The antibody Fv covers a patch of helices, loops and a short stretch of strand on an acyl-CoA thioesterase from Halieaceae. The surface mixes aromatic and aliphatic side chains with charged and polar groups. All structures described here are computer models, and every effect on binding comes from a calculated score for the interface rather than from a measurement.

Target sequence: MNKFAVTITPRFYETDALGHINNAVIAAWFEVARVRFLESLGESEPSSAKDWILASFQIDFVAETFYGQDVVAKITGAEVGNSSLTVLCEMLQGDSVTVKGRAVLVHMDTSEKKPARIPDWLREKVAAYSS

Starting Fv: VH: QVQLVQSGAEVKKPGASVKVSCKASGYTFTKHSLNWMRQAPGQGLEWMGWISIERGLATYADKFQGRVTFTLDTSISTAYMELSRLRSDDTAVYYCARLAPEGILKKKFIDIWGQGTLVTVSS VL: DVVMTQSPLSLPVTLGQPASISCRSSQSLVNILGFNVLHWYLQKPGQSPQLLIYLASDRYSGVPDRFSGSGSGTDFTLKISRVEAEDVGVYYCMQALDLPLTFGQGTKLEIK

Predicted structure:
Amino acid sequence: MNKFAVTITPRFYETDALGHINNAVIAAWFEVARVRFLESLGESEPSSAKDWILASFQIDFVAETFYGQDVVAKITGAEVGNSSLTVLCEMLQGDSVTVKGRAVLVHMDTSEKKPARIPDWLREKVAAYSS
Amino acid sequence: QVQLVQSGAEVKKPGASVKVSCKASGYTFTKHSLNWMRQAPGQGLEWMGWISIERGLATYADKFQGRVTFTLDTSISTAYMELSRLRSDDTAVYYCARLAPEGILKKKFIDIWGQGTLVTVSS
Amino acid sequence: DVVMTQSPLSLPVTLGQPASISCRSSQSLVNILGFNVLHWYLQKPGQSPQLLIYLASDRYSGVPDRFSGSGSGTDFTLKISRVEAEDVGVYYCMQALDLPLTFGQGTKLEIK
Repeated sequence: MNKFAVTITPRFYETDALGHINNAVIAAWFEVARVRFLESLGESEPSSAKDWILASFQIDFVAETFYGQDVVAKITGAEVGNSSLTVLCEMLQGDSVTVKGRAVLVHMDTSEKKPARIPDWLREKVAAYSS
Repeated sequence: QVQLVQSGAEVKKPGASVKVSCKASGYTFTKHSLNWMRQAPGQGLEWMGWISIERGLATYADKFQGRVTFTLDTSISTAYMELSRLRSDDTAVYYCARLAPEGILKKKFIDIWGQGTLVTVSS
Repeated sequence: DVVMTQSPLSLPVTLGQPASISCRSSQSLVNILGFNVLHWYLQKPGQSPQLLIYLASDRYSGVPDRFSGSGSGTDFTLKISRVEAEDVGVYYCMQALDLPLTFGQGTKLEIK
């Protein structure tokens, strides 16, 4: 099964003074990738990510990411708990992995403002993705 | 003190080439990038391109693609801009300018400019 | 290319009076982190440009607090609360979000 990926073309201000991509921008790109991933799983309206909050994330910068070359943000794995979804991401330039990321998202009932159980259809989609 | 010192004024004939130097001092040259701009007499500023000093890779504005080359000599903290096949509308003051480090706040900007190099192209 | 349009192009001002310069971009200058990537420069007569304001509103080190920047998206303003003789020169806005970097046409501030 092909892994979900987003291709990102860096903008000039997204560089630091050395021509490397700013680390805060990398974090923002990871957010874009996981939101698009959730959308791809749900067949959903653009607002499906509004039912989620970010509980934690970790980003490891394992090599430099440079301006002037597209970045592929790939979702490498996903795992569901009762109300939580763990998402793993790698970012690549060419064949080189430059960033590894892990995010934990919590599914919310927006009217109750409380965690909500992840519906079975989404559990199935994530299980199929992770296998 | 941080500064960029450029080579002196040049007078050239149409069809010639010019090479402008830009020597950095007071900061770590390889920890920054450089931009090149020009300003025709009585006119505004025009960006010509930039070079990542660490990677040694340049990006040129389309208008100058094929006529301009940026090079570096990091051993003497110096950048060069060479413009070929000069014509009279290349008469301008040419500037190098550094892109400042982002610091802890992740902000960057072009802060220090060289004094400028007047290149006059006349027959 | 992002087109930067300044107004006015000529700005005669009486000493001690305020001045205001407008800069508009052909597309949004907001990056993914929410920064407005618009800088203001002053080129005094016979000198190279010097940075005044970066990221629309942040004053560069050593710039007097009578200079302020504001705006977001496509519409930006530089204000001088009280013009002094040393403020004479040409003011440029510049976008640095996307290549090529582009400047406004310049606003020549003069004491009348």

Binder residues carry the prefix VH or VL and are numbered sequentially along each chain, while residues without a prefix belong to the target. The covered site comprises the segment from R11 to H20, together with N22, A24, V25, A28, W29, V32, F66 and Y67. Each design is made from, and compared with, the template: the best design so far, initially the starting Fv.

## Design 1: VH L99F and VL L55Q

VH L99F enlarges a CDR-H3 leucine that rests against A17, and VL L55Q puts a polar amide in place of a CDR-L2 leucine that contacts Y13. The design ranks far lower than the template and is set aside. It yields no reliable model of the complex, so crowding near A17 and loss of nonpolar contact with Y13 are only possible explanations.

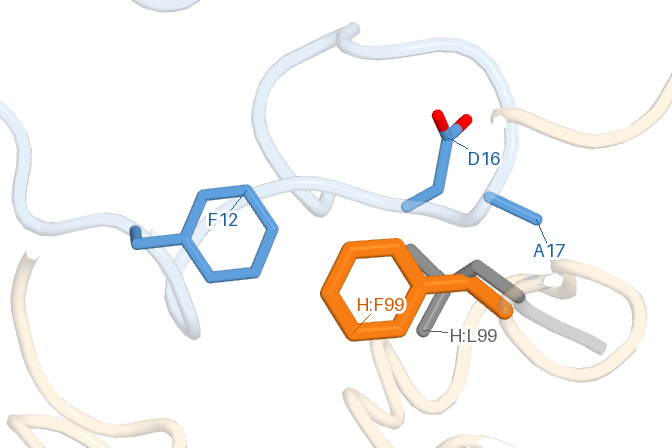
VH L99F is overlaid on the template's pose near F12, D16 and A17, with the old side chain in gray, the new one in orange and target residues in blue. The close-ups each come from a single predicted structure, whose polar contacts are dashed; the text counts only contacts that most of the models share.

## Design 2: VH K107V

VH K107V places a short, branched side chain in CDR-H3, where the lysine only grazes Y13. The replacement is predicted to impair binding, and the template stands. The variant cannot be placed on the target with confidence, and the lysine's marginal contact does not explain the loss.

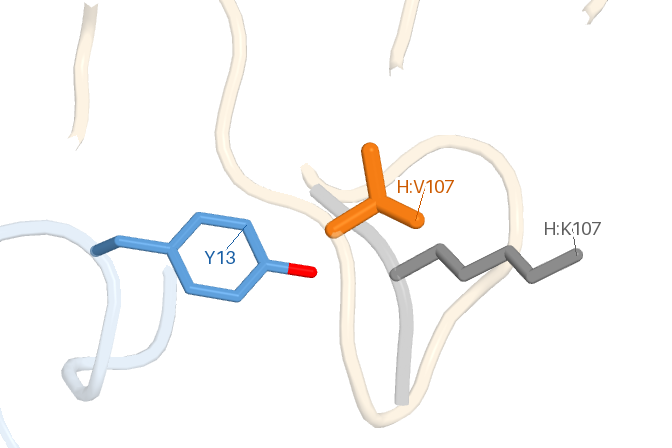
VH K107V is shown beside Y13.

## Design 3: VL L33V and VL L55D

VL L33V shortens a CDR-L1 leucine lying on the helical residues A24 and V25, while VL L55D turns a leucine against Y13 into an acid. The pair is expected to hurt binding greatly and is dropped. The modelled pose is too uncertain to assign contacts. Both designs that make VL L55 polar fare badly, which suggests that Y13 favors a nonpolar neighbor there, although neither tests that position alone.

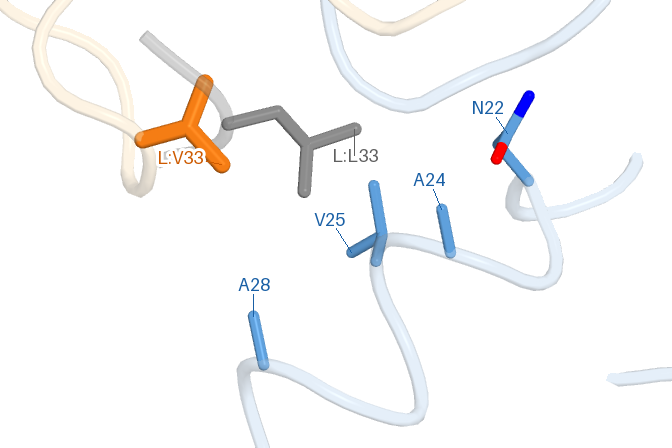
VL L33V is shown with N22, A24, V25 and A28.

## Design 4: VL A96I

VL A96I enlarges a CDR-L3 alanine that scarcely reaches F12 and Y13. This design is predicted to bind much more tightly and becomes the template.

The isoleucine packs against Y13, probably filling space beside the ring that a methyl group leaves empty. Elsewhere, the backbone of VL I32 gains a hydrogen bond to E14. VH K108 gains one to the Y13 backbone, while losing those to the F12 backbone and the T15 side chain.

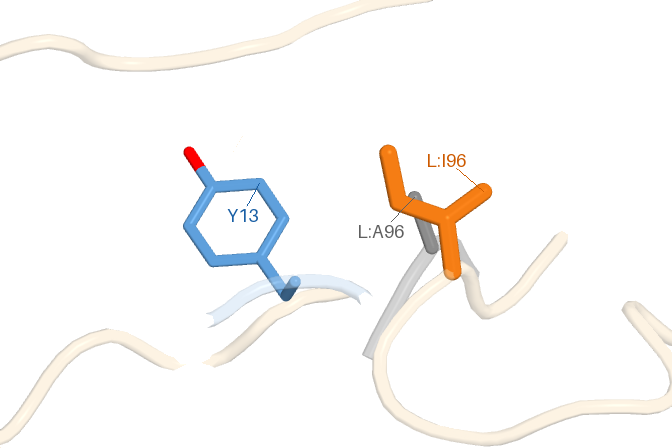
VL A96I is shown next to Y13.

## Design 5: VL D98Y

VL D98Y exchanges the CDR-L3 aspartate that forms a salt bridge with R11 for a neutral aromatic residue. The result is far inferior by the score, so the aspartate stays. The tyrosine lies against R11 and the VL V30 backbone gains a hydrogen bond to that arginine, but the bond from VL I32 to E14 disappears. The new contacts apparently cannot make up for the charge pair.

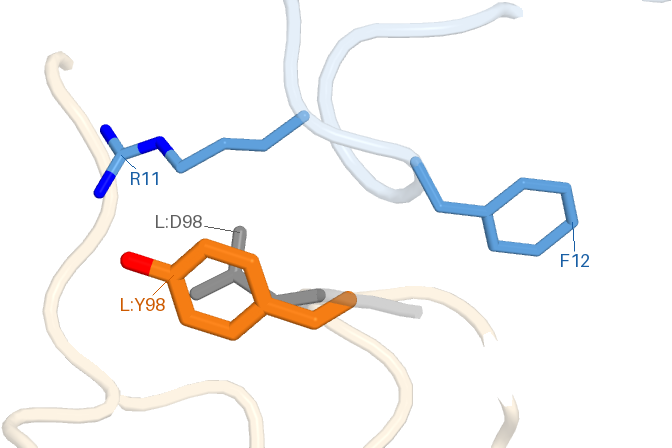
VL D98Y is shown with R11 and F12.

## Design 6: VH K108I and VL F35D

VH K108I replaces a CDR-H3 lysine that lies along Y13, T15 and D16 and forms hydrogen bonds with the first two. VL F35D replaces a CDR-L1 phenylalanine in marginal contact with Y13. Together they are predicted to improve binding, and both enter the template.

The isoleucine gives up the lysine's hydrogen bonds but contacts a wider stretch: F12, Y13, T15, D16 and A17. VL D35 and VH K107 both settle against Y13. New hydrogen bonds join VH R55 to the Y67 backbone and the VH L105 backbone to N22, while that between VL I32 and E14 is lost. Broader nonpolar packing without the cost of burying a lysine is a plausible reason for the gain, but the contributions of the two replacements cannot be separated.

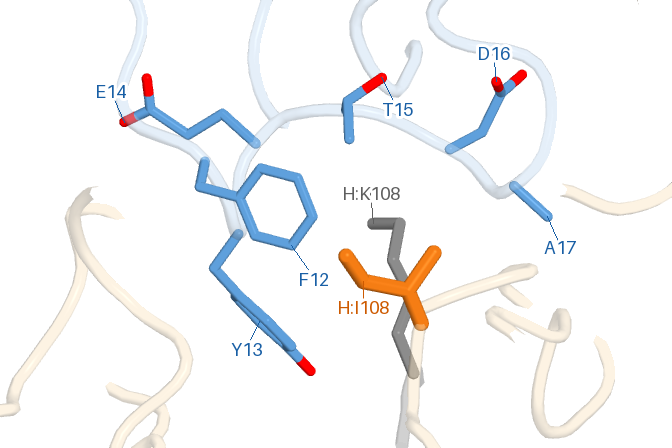
VH K108I is shown with F12, Y13, E14, T15, D16 and A17.

## Design 7: VL N31D

VL N31D converts a CDR-L1 asparagine that contacts Y13 into an acid of nearly the same shape. The design ranks higher and is carried forward as the template. The aspartate still touches Y13, whereas VL L33 loses contact with V25 and VL D35 with Y13. These contacts do not account for the gain, which may be electrostatic.

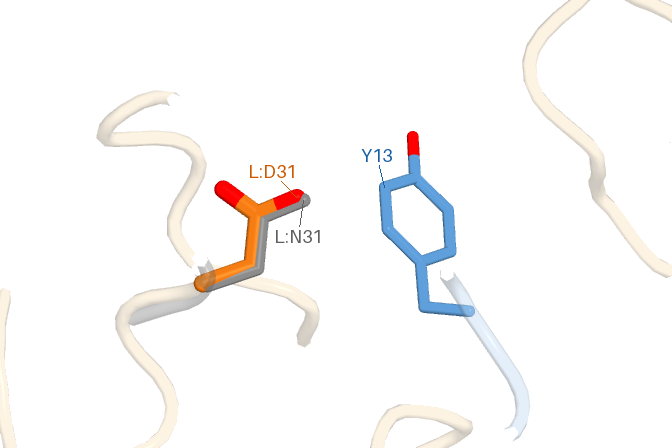
VL N31D is shown beside Y13.

## Design 8: VH K31S

VH K31S removes a positive charge from CDR-H1, at a position that only brushes A17 and L18. Predicted binding is essentially unchanged, and the template is retained. The serine is just as peripheral as the lysine, so neither side chain seems to contribute much.

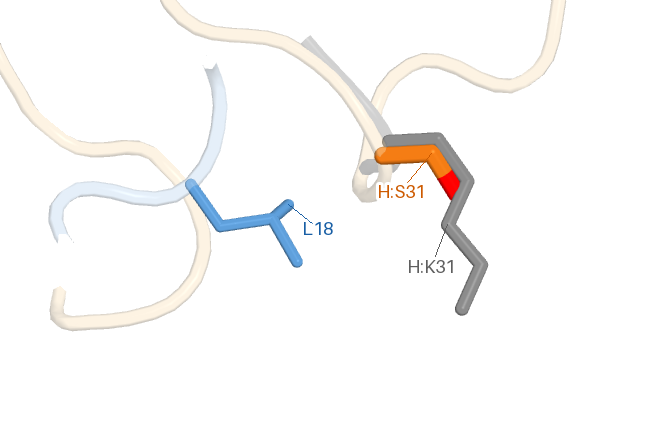
VH K31S is shown near L18.

## Design 9: VH W50Y and VL D98A

VH W50Y reduces the CDR-H2 ring system that lies against F12 and Y67, and VL D98A removes the acid paired with R11. The design is predicted to bind far more weakly and is not kept.

The tyrosine preserves both aromatic contacts, but the alanine loses R11 and hardly reaches F12. VH I108 also withdraws from F12 and A17, although VH S33 and VH L99 gain contacts with A17. Loss of the salt bridge is a likely cause, in line with design 5, but the smaller ring may share responsibility.

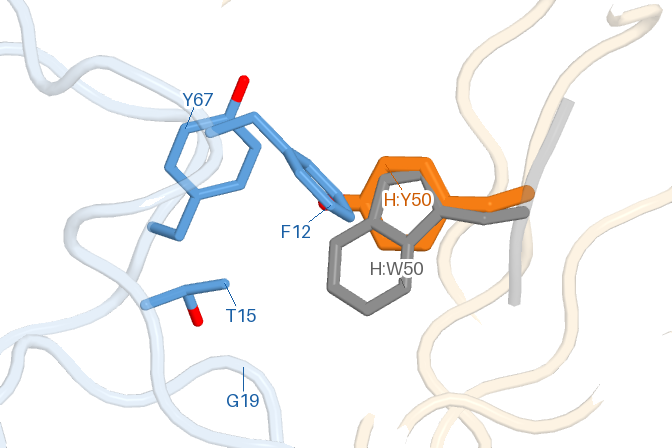
VH W50Y is shown with F12, T15, G19 and Y67.

## Design 10: VH E54S

VH E54S shortens a CDR-H2 glutamate that touches L18 and forms a hydrogen bond with H20. The design is about level with the template by the score and does not displace it. The serine bonds to the L18 backbone instead, so one polar contact may compensate for the other.

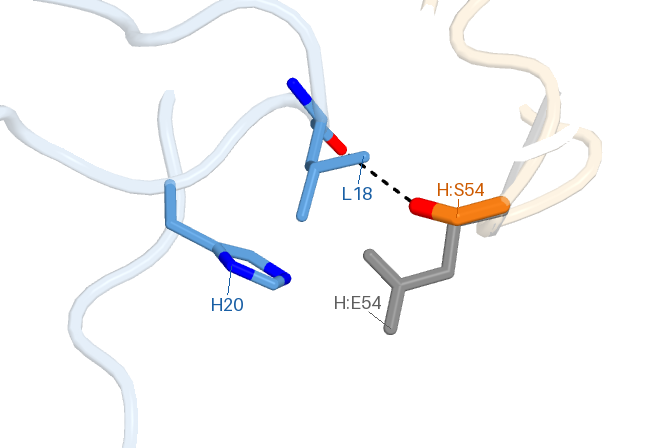
VH E54S is shown with L18 and H20.

## Design 11: VH H32M and VL L99I

VH H32M alters a CDR-H1 histidine at the fringe of A17 and L18, and VL L99I moves the branch point of a CDR-L3 leucine that contacts F12 and Y67. The pair is expected to have little effect on binding, and neither replacement is adopted.

The methionine remains at the fringe, and the isoleucine keeps F12 but loses Y67. Added packing of VH W50 with T15, VL I96 with F12 and VL D98 with R11 may offset that loss.

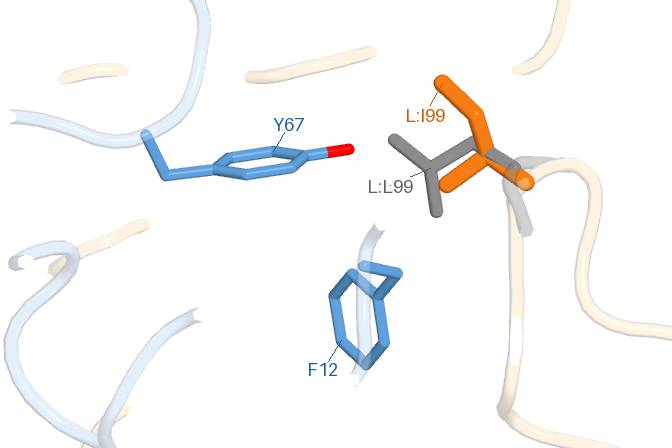
VL L99I is shown with F12 and Y67.

## Design 12: VH S33Y

VH S33Y introduces a large ring in CDR-H1, where the serine forms a hydrogen bond with the A17 backbone. The replacement is predicted to impair binding severely, and the serine is retained.

The tyrosine reaches F12, L18 and G19 and forms hydrogen bonds with the backbones of A17 and G19. However, VH S52 and VH E54 lose their contacts with L18, and VH I108 loses F12. The ring probably makes room for itself by displacing neighbors that already fit well.

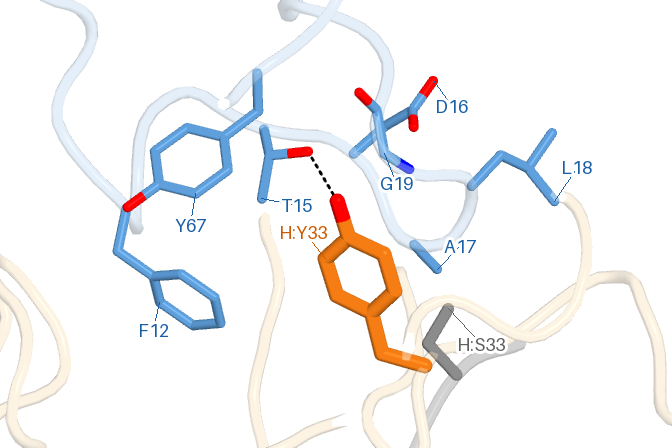
VH S33Y is shown among F12, T15, D16, A17, L18, G19 and Y67.

## Design 13: VL I96V

VL I96V trims one carbon from the isoleucine that packs against Y13 and shares a backbone hydrogen bond with it. The design ranks far lower, leaving the template as it is.

The valine keeps the backbone bond but loses the packing. The hydrogen bonds from VH R55 to Y67 and from VH L105 to N22 also disappear, though contacts with A17 are gained. Since alanine and valine both fare much worse than isoleucine, this position appears to need enough length to reach the Y13 side chain.

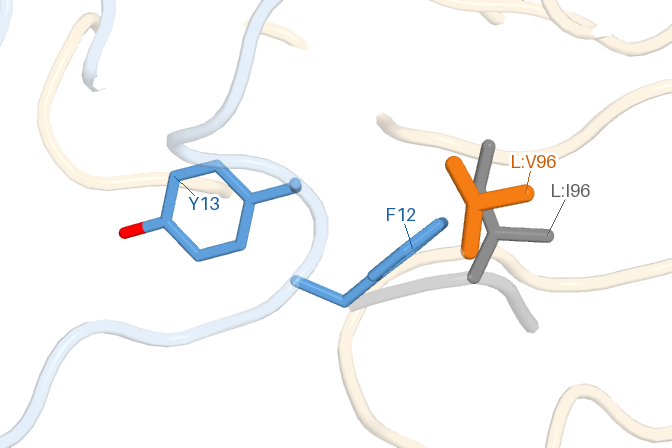
VL I96V is shown with F12 and Y13.

## Design 14: VL S28Y

VL S28Y adds an aromatic ring at a CDR-L1 position that only skims R11. The replacement is expected to hurt binding and is discarded. The tyrosine engages R11 no more than the serine does, while VH S33 gains a backbone hydrogen bond with A17 and VL L33 regains V25. The contacts leave the decline unexplained.

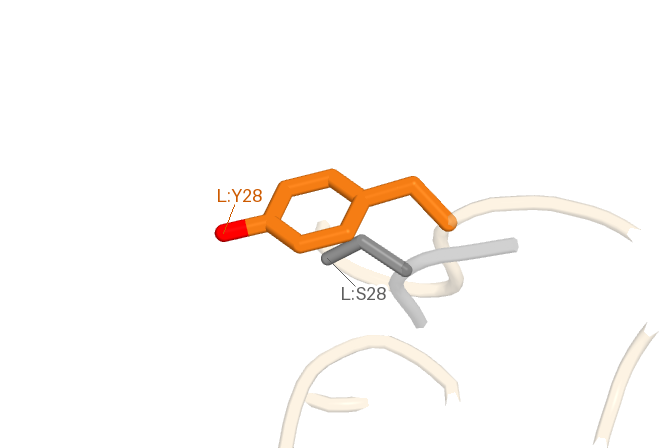
VL S28Y is shown with no target residue close enough to be drawn.

## Design 15: VH L99P

VH L99P puts a proline in CDR-H3 in place of a leucine that, in the current template, rests against F12. The design is far inferior by the score and is not carried forward. The proline makes only a glancing contact with A17. Further along the loop, VH L105 loses its hydrogen bond to N22 and VH I108 loses F12. Proline restricts the backbone and lacks an amide hydrogen, so it may distort the loop as well as remove the leucine's packing.

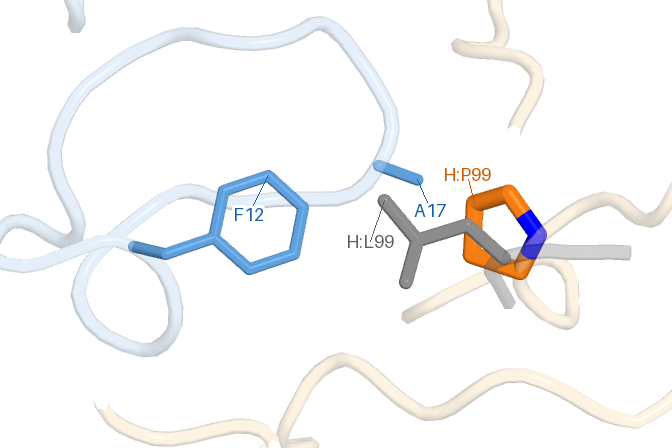
VH L99P is shown with F12 and A17.

## Design 16: VL D98K

VL D98K reverses the charge of the aspartate paired with R11. The design is predicted to bind more weakly, and the template is unchanged.

The lysine lies against R11, bringing two positive charges together. The hydrogen bonds from VH R55 to Y67 and from VH L105 to N22 are lost, contacts around A17 rearrange, and VL L33 regains V25. Because neutral tyrosine costs more than lysine, the missing salt bridge is a likelier common cause than repulsion. The contacts do not make clear why lysine is the milder change.

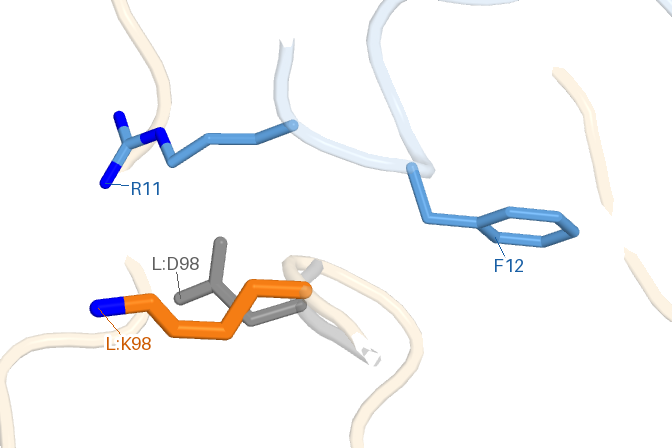
VL D98K is shown with R11 and F12.

## The highest-ranked design

Design 7 is the best of the series and is predicted to bind much more tightly than the starting Fv, with a confidently modelled interface. It carries VH K108I, VL N31D, VL F35D and VL A96I.

Final Fv: VH: QVQLVQSGAEVKKPGASVKVSCKASGYTFTKHSLNWMRQAPGQGLEWMGWISIERGLATYADKFQGRVTFTLDTSISTAYMELSRLRSDDTAVYYCARLAPEGILKKIFIDIWGQGTLVTVSS VL: DVVMTQSPLSLPVTLGQPASISCRSSQSLVDILGDNVLHWYLQKPGQSPQLLIYLASDRYSGVPDRFSGSGSGTDFTLKISRVEAEDVGVYYCMQILDLPLTFGQGTKLEIK

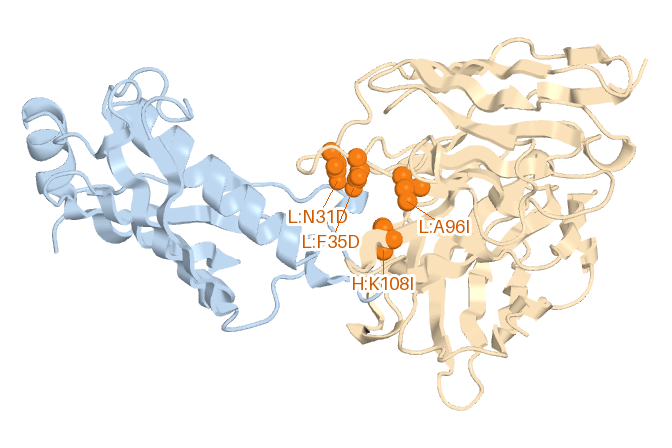
The whole final complex is shown with the target in pale blue, the binder in pale orange and the side chains that differ from the start as orange spheres.

## What the predictions favor

The predictions favor close, largely nonpolar packing around F12 and Y13. The clearest case is VL I96, where isoleucine packs against Y13 and smaller side chains fall short. VH I108 spans both aromatic residues and extends to A17, although its benefit is seen only together with VL F35D. VH W50, VH L99, VL L99 and VL L101 surround F12, while VL V37, VL L55 and VH K107 border Y13. Beside Y13, aspartate is also preferred to asparagine at VL position 31.

Around this core, the models favor an acid at VL position 98 to pair with R11 and a small residue at VH position 33 next to the A17 backbone. VH positions 31 and 54 tolerate serine, and VH H32M and VL L99I are tolerated as a pair.

The predictions argue against removing the salt bridge, shortening VL I96, placing proline at VH position 99 or valine at VH position 107, and introducing tyrosine at VH position 33 or VL position 28. Polar residues at VL position 55 and phenylalanine at VH position 99 also look unfavorable, though that evidence comes only from paired replacements with uncertain poses.